# Reading a minibinder interface, mutant by mutant

The target is a DUF3891 domain-containing protein from Bacteroidota.

Target sequence: MIVLSHQKGWKIINQRSHGLLAAMLANQYNIELPNEILVPTLIAIAEHDDGVAETLQNKNLTQAGAPKNFDIGDGPENADLHQYHNVMELSASKSQLNALLTSMHLNFIFGDKDKIKNKQVLTFLNEQKHKRSEILKKLNVDKKYVDRLYRFVEWCDAFSLLICMDKIQAEGRKMEISESPDGDMNRTFYKSENIISVEPWVFKNDNFKVFYEYKIIEQLQFNSIKEFNEICIRTEVQRADFVLSR

Starting minibinder: SLAEELFQKALQLMQKYQKEGKDSRKFYRDFKDLVEKFLEENGLPPLTNEQIQEMYQVFMVIVERQQ

Every structure and effect described here comes from computational prediction rather than measurement.

## The binder's loop and the helices beyond it

The combined R25A, Y28E and R65V substitutions sharply reduce predicted affinity relative to the starting design, our first baseline. In that design, R25 in the binder's loop lies against the target's F70, F108 and L161 and forms salt bridges with its E154 and D157. Y28, in helix 2, rests on target D71 and I72, while R65, in helix 3, hydrogen bonds to the backbone of target Q7.

The mutant has no reliably modelled position on the target. Shortening the arginines and putting an acid beside target D71 could each hurt, but their effects cannot be separated here.

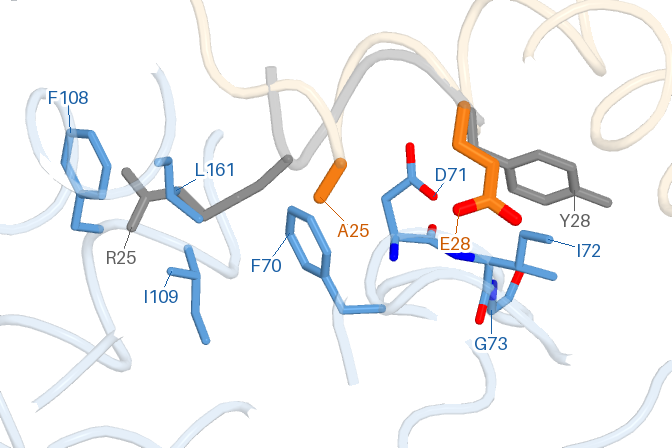
R25A and Y28E overlaid on the baseline pose near target F70, D71, I72 and F108, with old side chains in gray, new ones in orange and target residues in blue. The close-ups each come from a single predicted structure, whose polar contacts are dashed; only those that persist from model to model count as bonds in the text.

Variant R25H/E50T/E64N, assessed against the target, shows a large loss in predicted affinity. Besides replacing the loop arginine, it shortens E50, which touches target Q63, and E64, which meets target L4 and hydrogen bonds to the backbone of target S5. No convincing complex emerges. The shorter side chains may fall short of their partners, though no single mutation can be blamed.

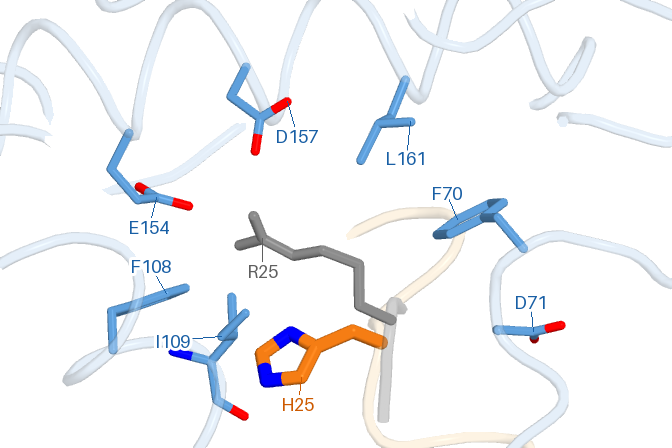
R25H overlaid on the baseline pose, among target F70, F108, E154, D157 and L161.

## Helices 2 and 3 against the target's loops

In mutant Y56H, predicted target binding is greatly diminished. The binder's Y56 sits in helix 3, where it lies against target D71 and I72 and hydrogen bonds to that aspartate. With histidine, the bound arrangement becomes uncertain. Histidine can also form hydrogen bonds, but its smaller ring probably cannot place a polar group as far out as tyrosine does.

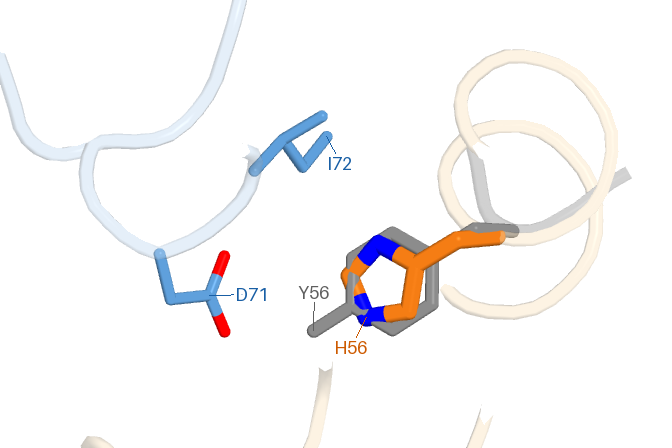
Y56H beside target D71 and I72.

The Q53M substitution strongly reduces computed affinity. Q53, about one helical turn before Y56 in the binder, also leans on target I72. Methionine might seem a natural partner for an isoleucine, yet the mutant cannot be placed with confidence. That contact alone does not explain the loss, which suggests that glutamine's polar amide matters too.

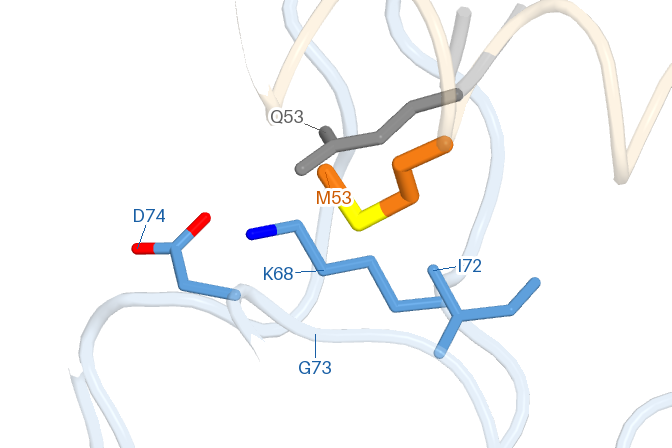
Q53M with target K68, I72, G73 and D74.

Variant E54H shows a loss in predicted affinity. In the baseline, this helix 3 glutamate nestles against target T62 and A64, hydrogen bonding to the threonine and to the alanine's backbone. The mutant yields no dependable structure of the complex. A carboxylate is well suited to accepting hydrogen bonds from neighboring donors, and a histidine ring plausibly fits that arrangement less well.

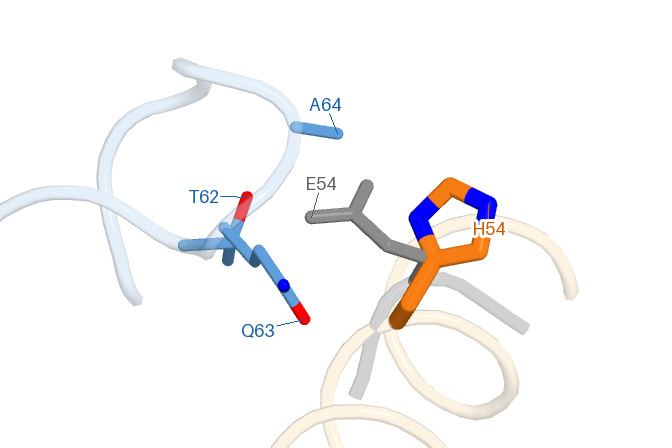
E54H next to target T62, Q63 and A64.

For mutant R29I, modelled binding is diminished. The binder's R29 extends from helix 2 to lie against target P76, and with isoleucine there the binder's placement is unclear. A short, branched side chain may lack the reach or the flat guanidinium tip that this spot favors. The starting design remains the baseline.

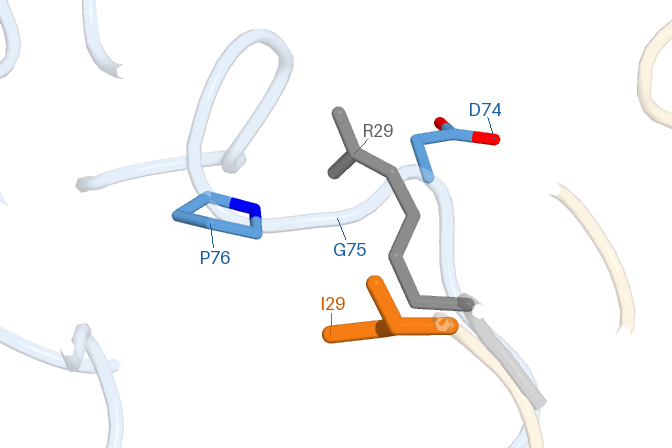
R29I near target D74, G75 and P76.

## The hydrophobic patch and the length of helix 3

Together, the K19D, K26F and E54D substitutions enhance predicted affinity. K19, in helix 1, only grazes target E176, and the aspartate replacing it has no stable partner. In the loop, K26 touches target I109 and hydrogen bonds to the backbone of target F108; phenylalanine gives up that bond and settles against both hydrophobic residues. D54 keeps the hydrogen bonds to target T62 and the A64 backbone, with less packing than glutamate.

The aromatic contact is an appealing explanation, but no mutant isolates it. The binder's D23 also ends up near target E154, a potentially repulsive pairing. All three mutations carry forward as the new baseline.

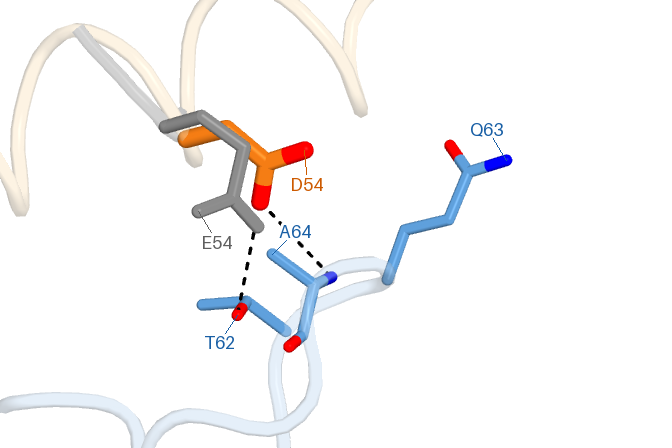
E54D alongside target T62, Q63 and A64.

Variant Q57W shows a steep loss in computed affinity. The binder's Q57, in the middle of helix 3, lies against target W10 and hydrogen bonds to the backbone of target P67. The mutant has no trustworthy bound pose. Tryptophan is probably too bulky for this space, and it removes the amide that suits the backbone contact.

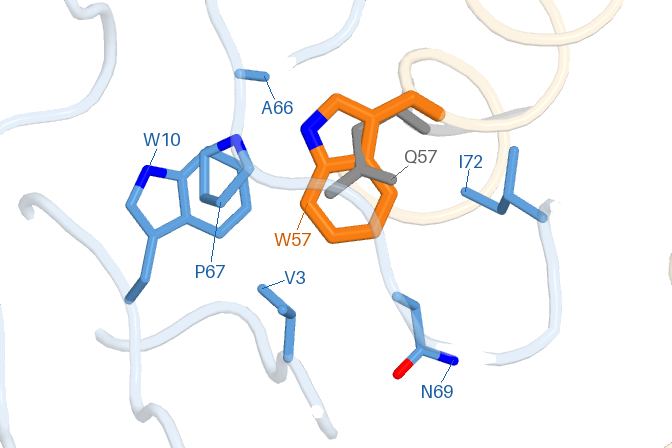
Q57W among target V3, W10, A66 and P67.

In mutant E64R, predicted binding is essentially preserved. Like the glutamate, the arginine touches target L4 and S5 and hydrogen bonds to the S5 backbone. It adds a salt bridge to target D166, while the binder's neighboring R65 loses a hydrogen bond to target S5. These changes may cancel out, and the baseline keeps E64.

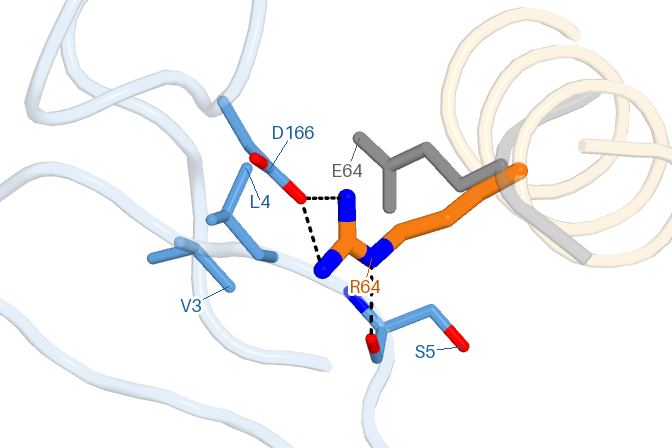
E64R with target V3, L4, S5 and D166.

The Y56F substitution greatly reduces expected affinity. Phenylalanine still meets target I72, but both the hydrogen bond and the packing with target D71 disappear. Farther along helix 3, V61 loses touch with target S5, and E64 with target L4. Since only a hydroxyl has been removed, this result and Y56H together suggest that the site needs a hydrogen-bonding group held at tyrosine's full length.

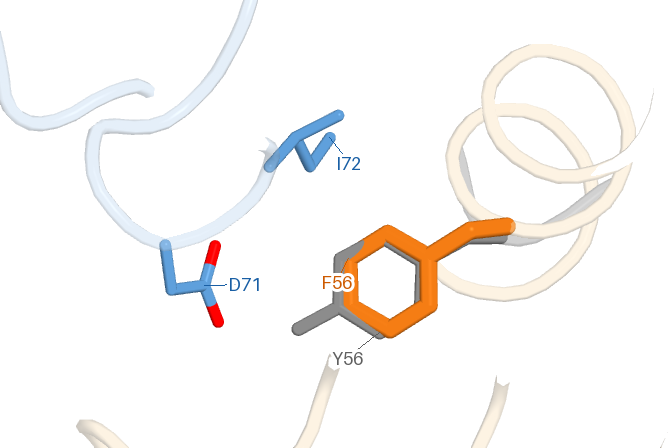
Y56F facing target D71 and I72.

## Where the loop meets helix 2

Variant R25W, modelled against the target, shows no appreciable change in affinity. Tryptophan keeps the contact with target F70, trades F108 and L161 for I109, and gives up the salt bridges to target E154 and D157. Meanwhile, the binder's Y28 gains a backbone hydrogen bond to target D71, and its D23 comes close to the like-charged target D157. The salt bridges therefore seem replaceable when other contacts compensate. The mutation is not carried forward.

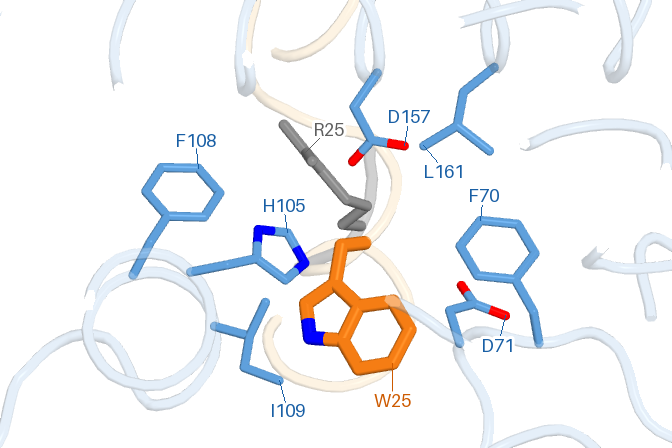
R25W surrounded by target F70, F108, I109, D157 and L161.

In mutant R25K, predicted binding is enhanced. Lysine retains the packing with target F70 and L161 and the salt bridge to D157, while letting go of target F108 and E154. Elsewhere, the binder's Y28 gains a backbone hydrogen bond to target D71 and its Q57 picks up target A66, although its V61 and R65 lose contacts with target S5.

The slimmer side chain may let the binder seat itself better, but these mixed changes give no decisive explanation. R25K joins the baseline.

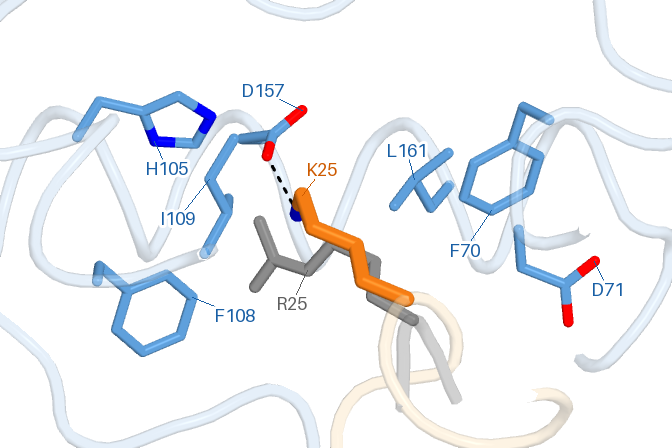
R25K amid target F70, F108, D157 and L161.

The R29K substitution severely reduces predicted affinity. In this baseline, R29 both rests on target P76 and hydrogen bonds to the backbone of target I109. Lysine keeps the charge, yet no well-defined complex results. Taken with R29I, this points to a need for arginine's length and guanidinium group. The same conservative swap can thus have opposite effects just four residues apart.

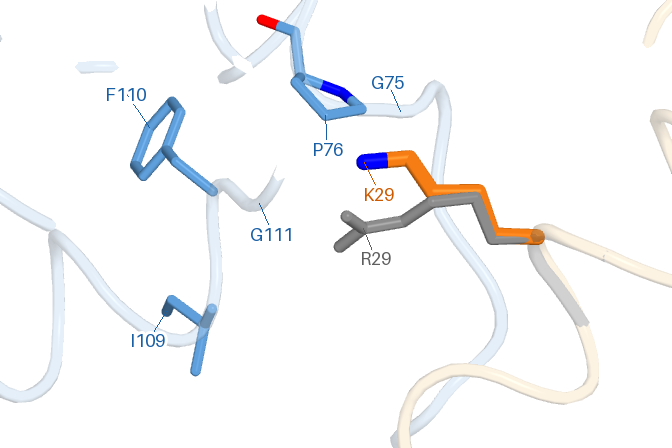
R29K overlaid on the baseline pose, near target P76, I109 and F110.

## The center and edges of the interface

Variant Y28G/N49T/E64R shows a large loss in computed affinity. Glycine keeps the backbone hydrogen bond to target D71 but has no ring to lay over D71 and I72. Binder position 49 stays peripheral, brushing target D74 before and both G73 and D74 after. R64 keeps the contacts with target S5 and again pairs with target D166, but leaves L4.

The effects spread. The binder's K25 gains target F108 and E154, and its R29 trades target P76 for a backbone hydrogen bond with D71. Binder Q18 and S24 lose target M175 and M165, respectively. Because E64R alone is about neutral on an earlier baseline, the missing tyrosine is the likeliest cause, though it is not isolated here.

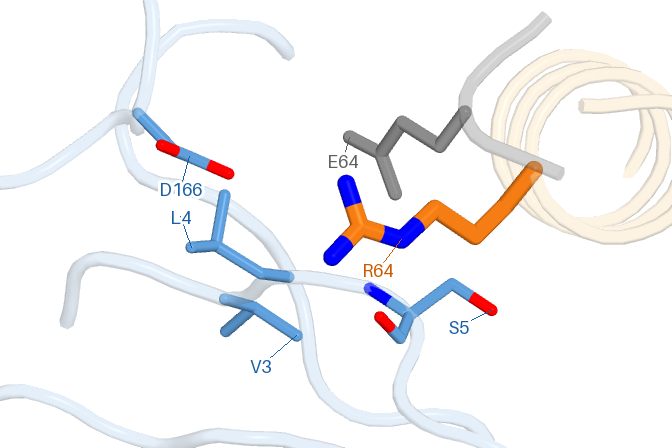
The E64R mutation of this triple mutant, beside target L4, S5 and D166.

For mutant D23Y, modelled binding is enhanced. The binder's loop aspartate sits close to target E154, acid against acid, whereas tyrosine lies against target L162, M165 and K167. The binder's K25 regains its salt bridge to target E154, and its G21 and K22 engage target E176, through a backbone-to-backbone hydrogen bond and packing, respectively.

Binder Q18 and S24 lose their contacts with target M175 and M165. Relieving the repulsion and covering a largely hydrophobic surface apparently outweigh that cost, and D23Y enters the baseline.

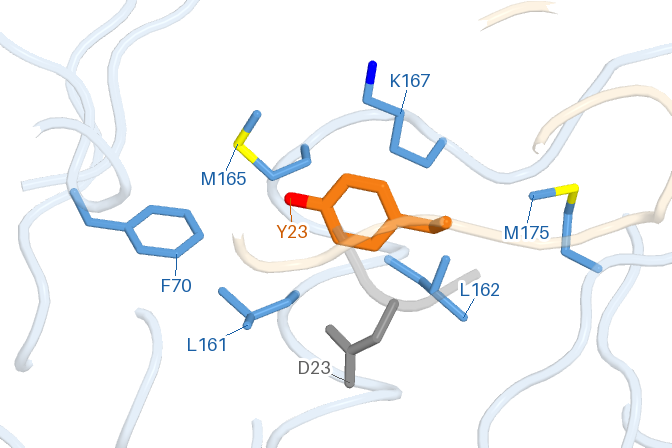
D23Y with the previous binder overlaid on the new pose, near target L162, M165, K167 and M175.

The E20K, Q53Y and M60E substitutions together sharply reduce expected affinity. The binder's E20 and M60 only skim target E176 and K167, respectively, while its Q53 now hydrogen bonds to target K68 as well as touching I72. The mutant finds no reliable placement. Losing the glutamine is a reasonable suspect given Q53M, but the charge changes could contribute.

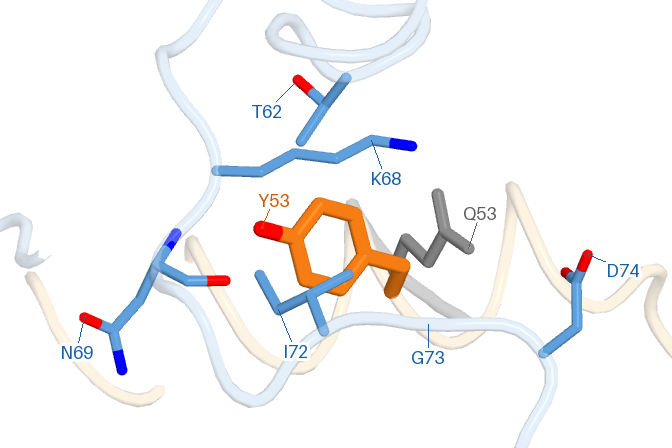
Q53Y overlaid on the baseline pose, with target T62, K68, I72 and D74.

Variant Y28K shows a heavy loss in predicted affinity. The baseline tyrosine covers target D71 and I72 and makes a backbone hydrogen bond to D71. Lysine could in principle pair with that aspartate, but no credible bound structure appears. The broad aromatic face seems to be what counts, consistent with the mutants carrying glutamate or glycine here.

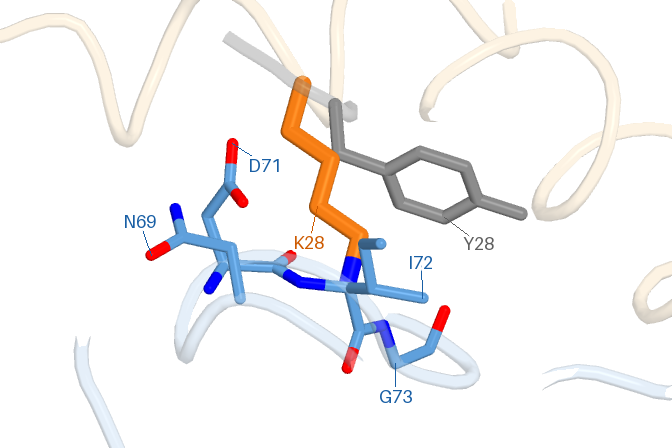
Y28K overlaid on the baseline pose, beside target N69, D71, I72 and G73.

In mutant Q53F, computed binding is greatly diminished. Phenylalanine could offer target I72 a hydrophobic surface, but it cannot replace glutamine's hydrogen bond to target K68, and the complex is left unresolved. Alongside the methionine and tyrosine mutants, this suggests that the position suits a modestly sized polar amide.

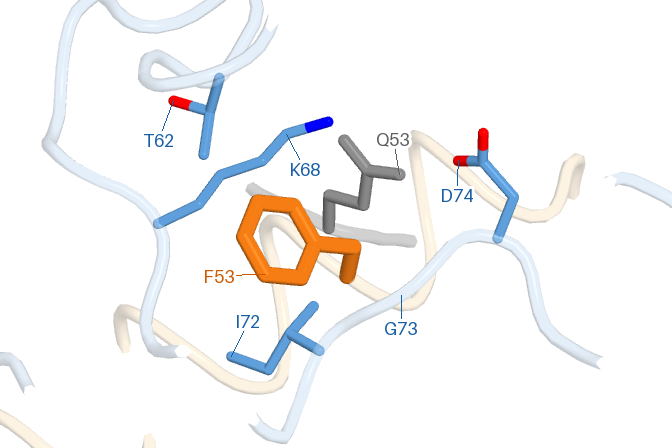
Q53F near target T62, K68, I72 and D74.

## What this target wants from a binder

The best design of the series carries K19D, D23Y, R25K, K26F and E54D. Its interface is confidently modelled, and it is predicted to bind far better than the starting design.

Final sequence: SLAEELFQKALQLMQKYQDEGKYSKFFYRDFKDLVEKFLEENGLPPLTNEQIQDMYQVFMVIVERQQ

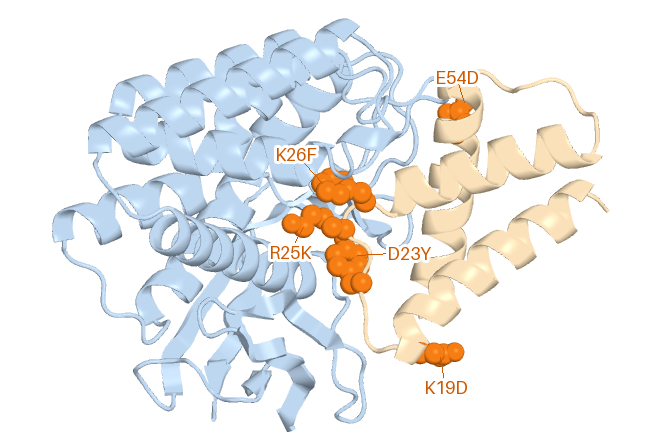
The whole final complex, with the target in pale blue, the binder in pale orange and side chains that differ from the start as orange spheres.

The predictions favor a binder that holds target D71 and I72 with tyrosines at positions 28 and 56, the first apparently for its ring and the second also for its hydroxyl. Around them, they favor arginine at 29, glutamines at 53 and 57, and an acidic side chain at 54 to hydrogen bond with target T62 and A64.

In the binder's loop, they favor tyrosine at 23 against target L162 and M165, and lysine at 25 reaching target E154 and D157. Phenylalanine at 26 suits the surface around target I109, although its benefit is seen only in combination. Binder position 64 accepts either glutamate or arginine.

The predictions argue against an acid at binder position 23, hydrophobic or bulky replacements for the glutamines, histidine at 54, a shorter side chain at 29, and giving up the tyrosine at 28 or 56. Even mild-looking mutations such as Y56F and R29K carry a large predicted cost.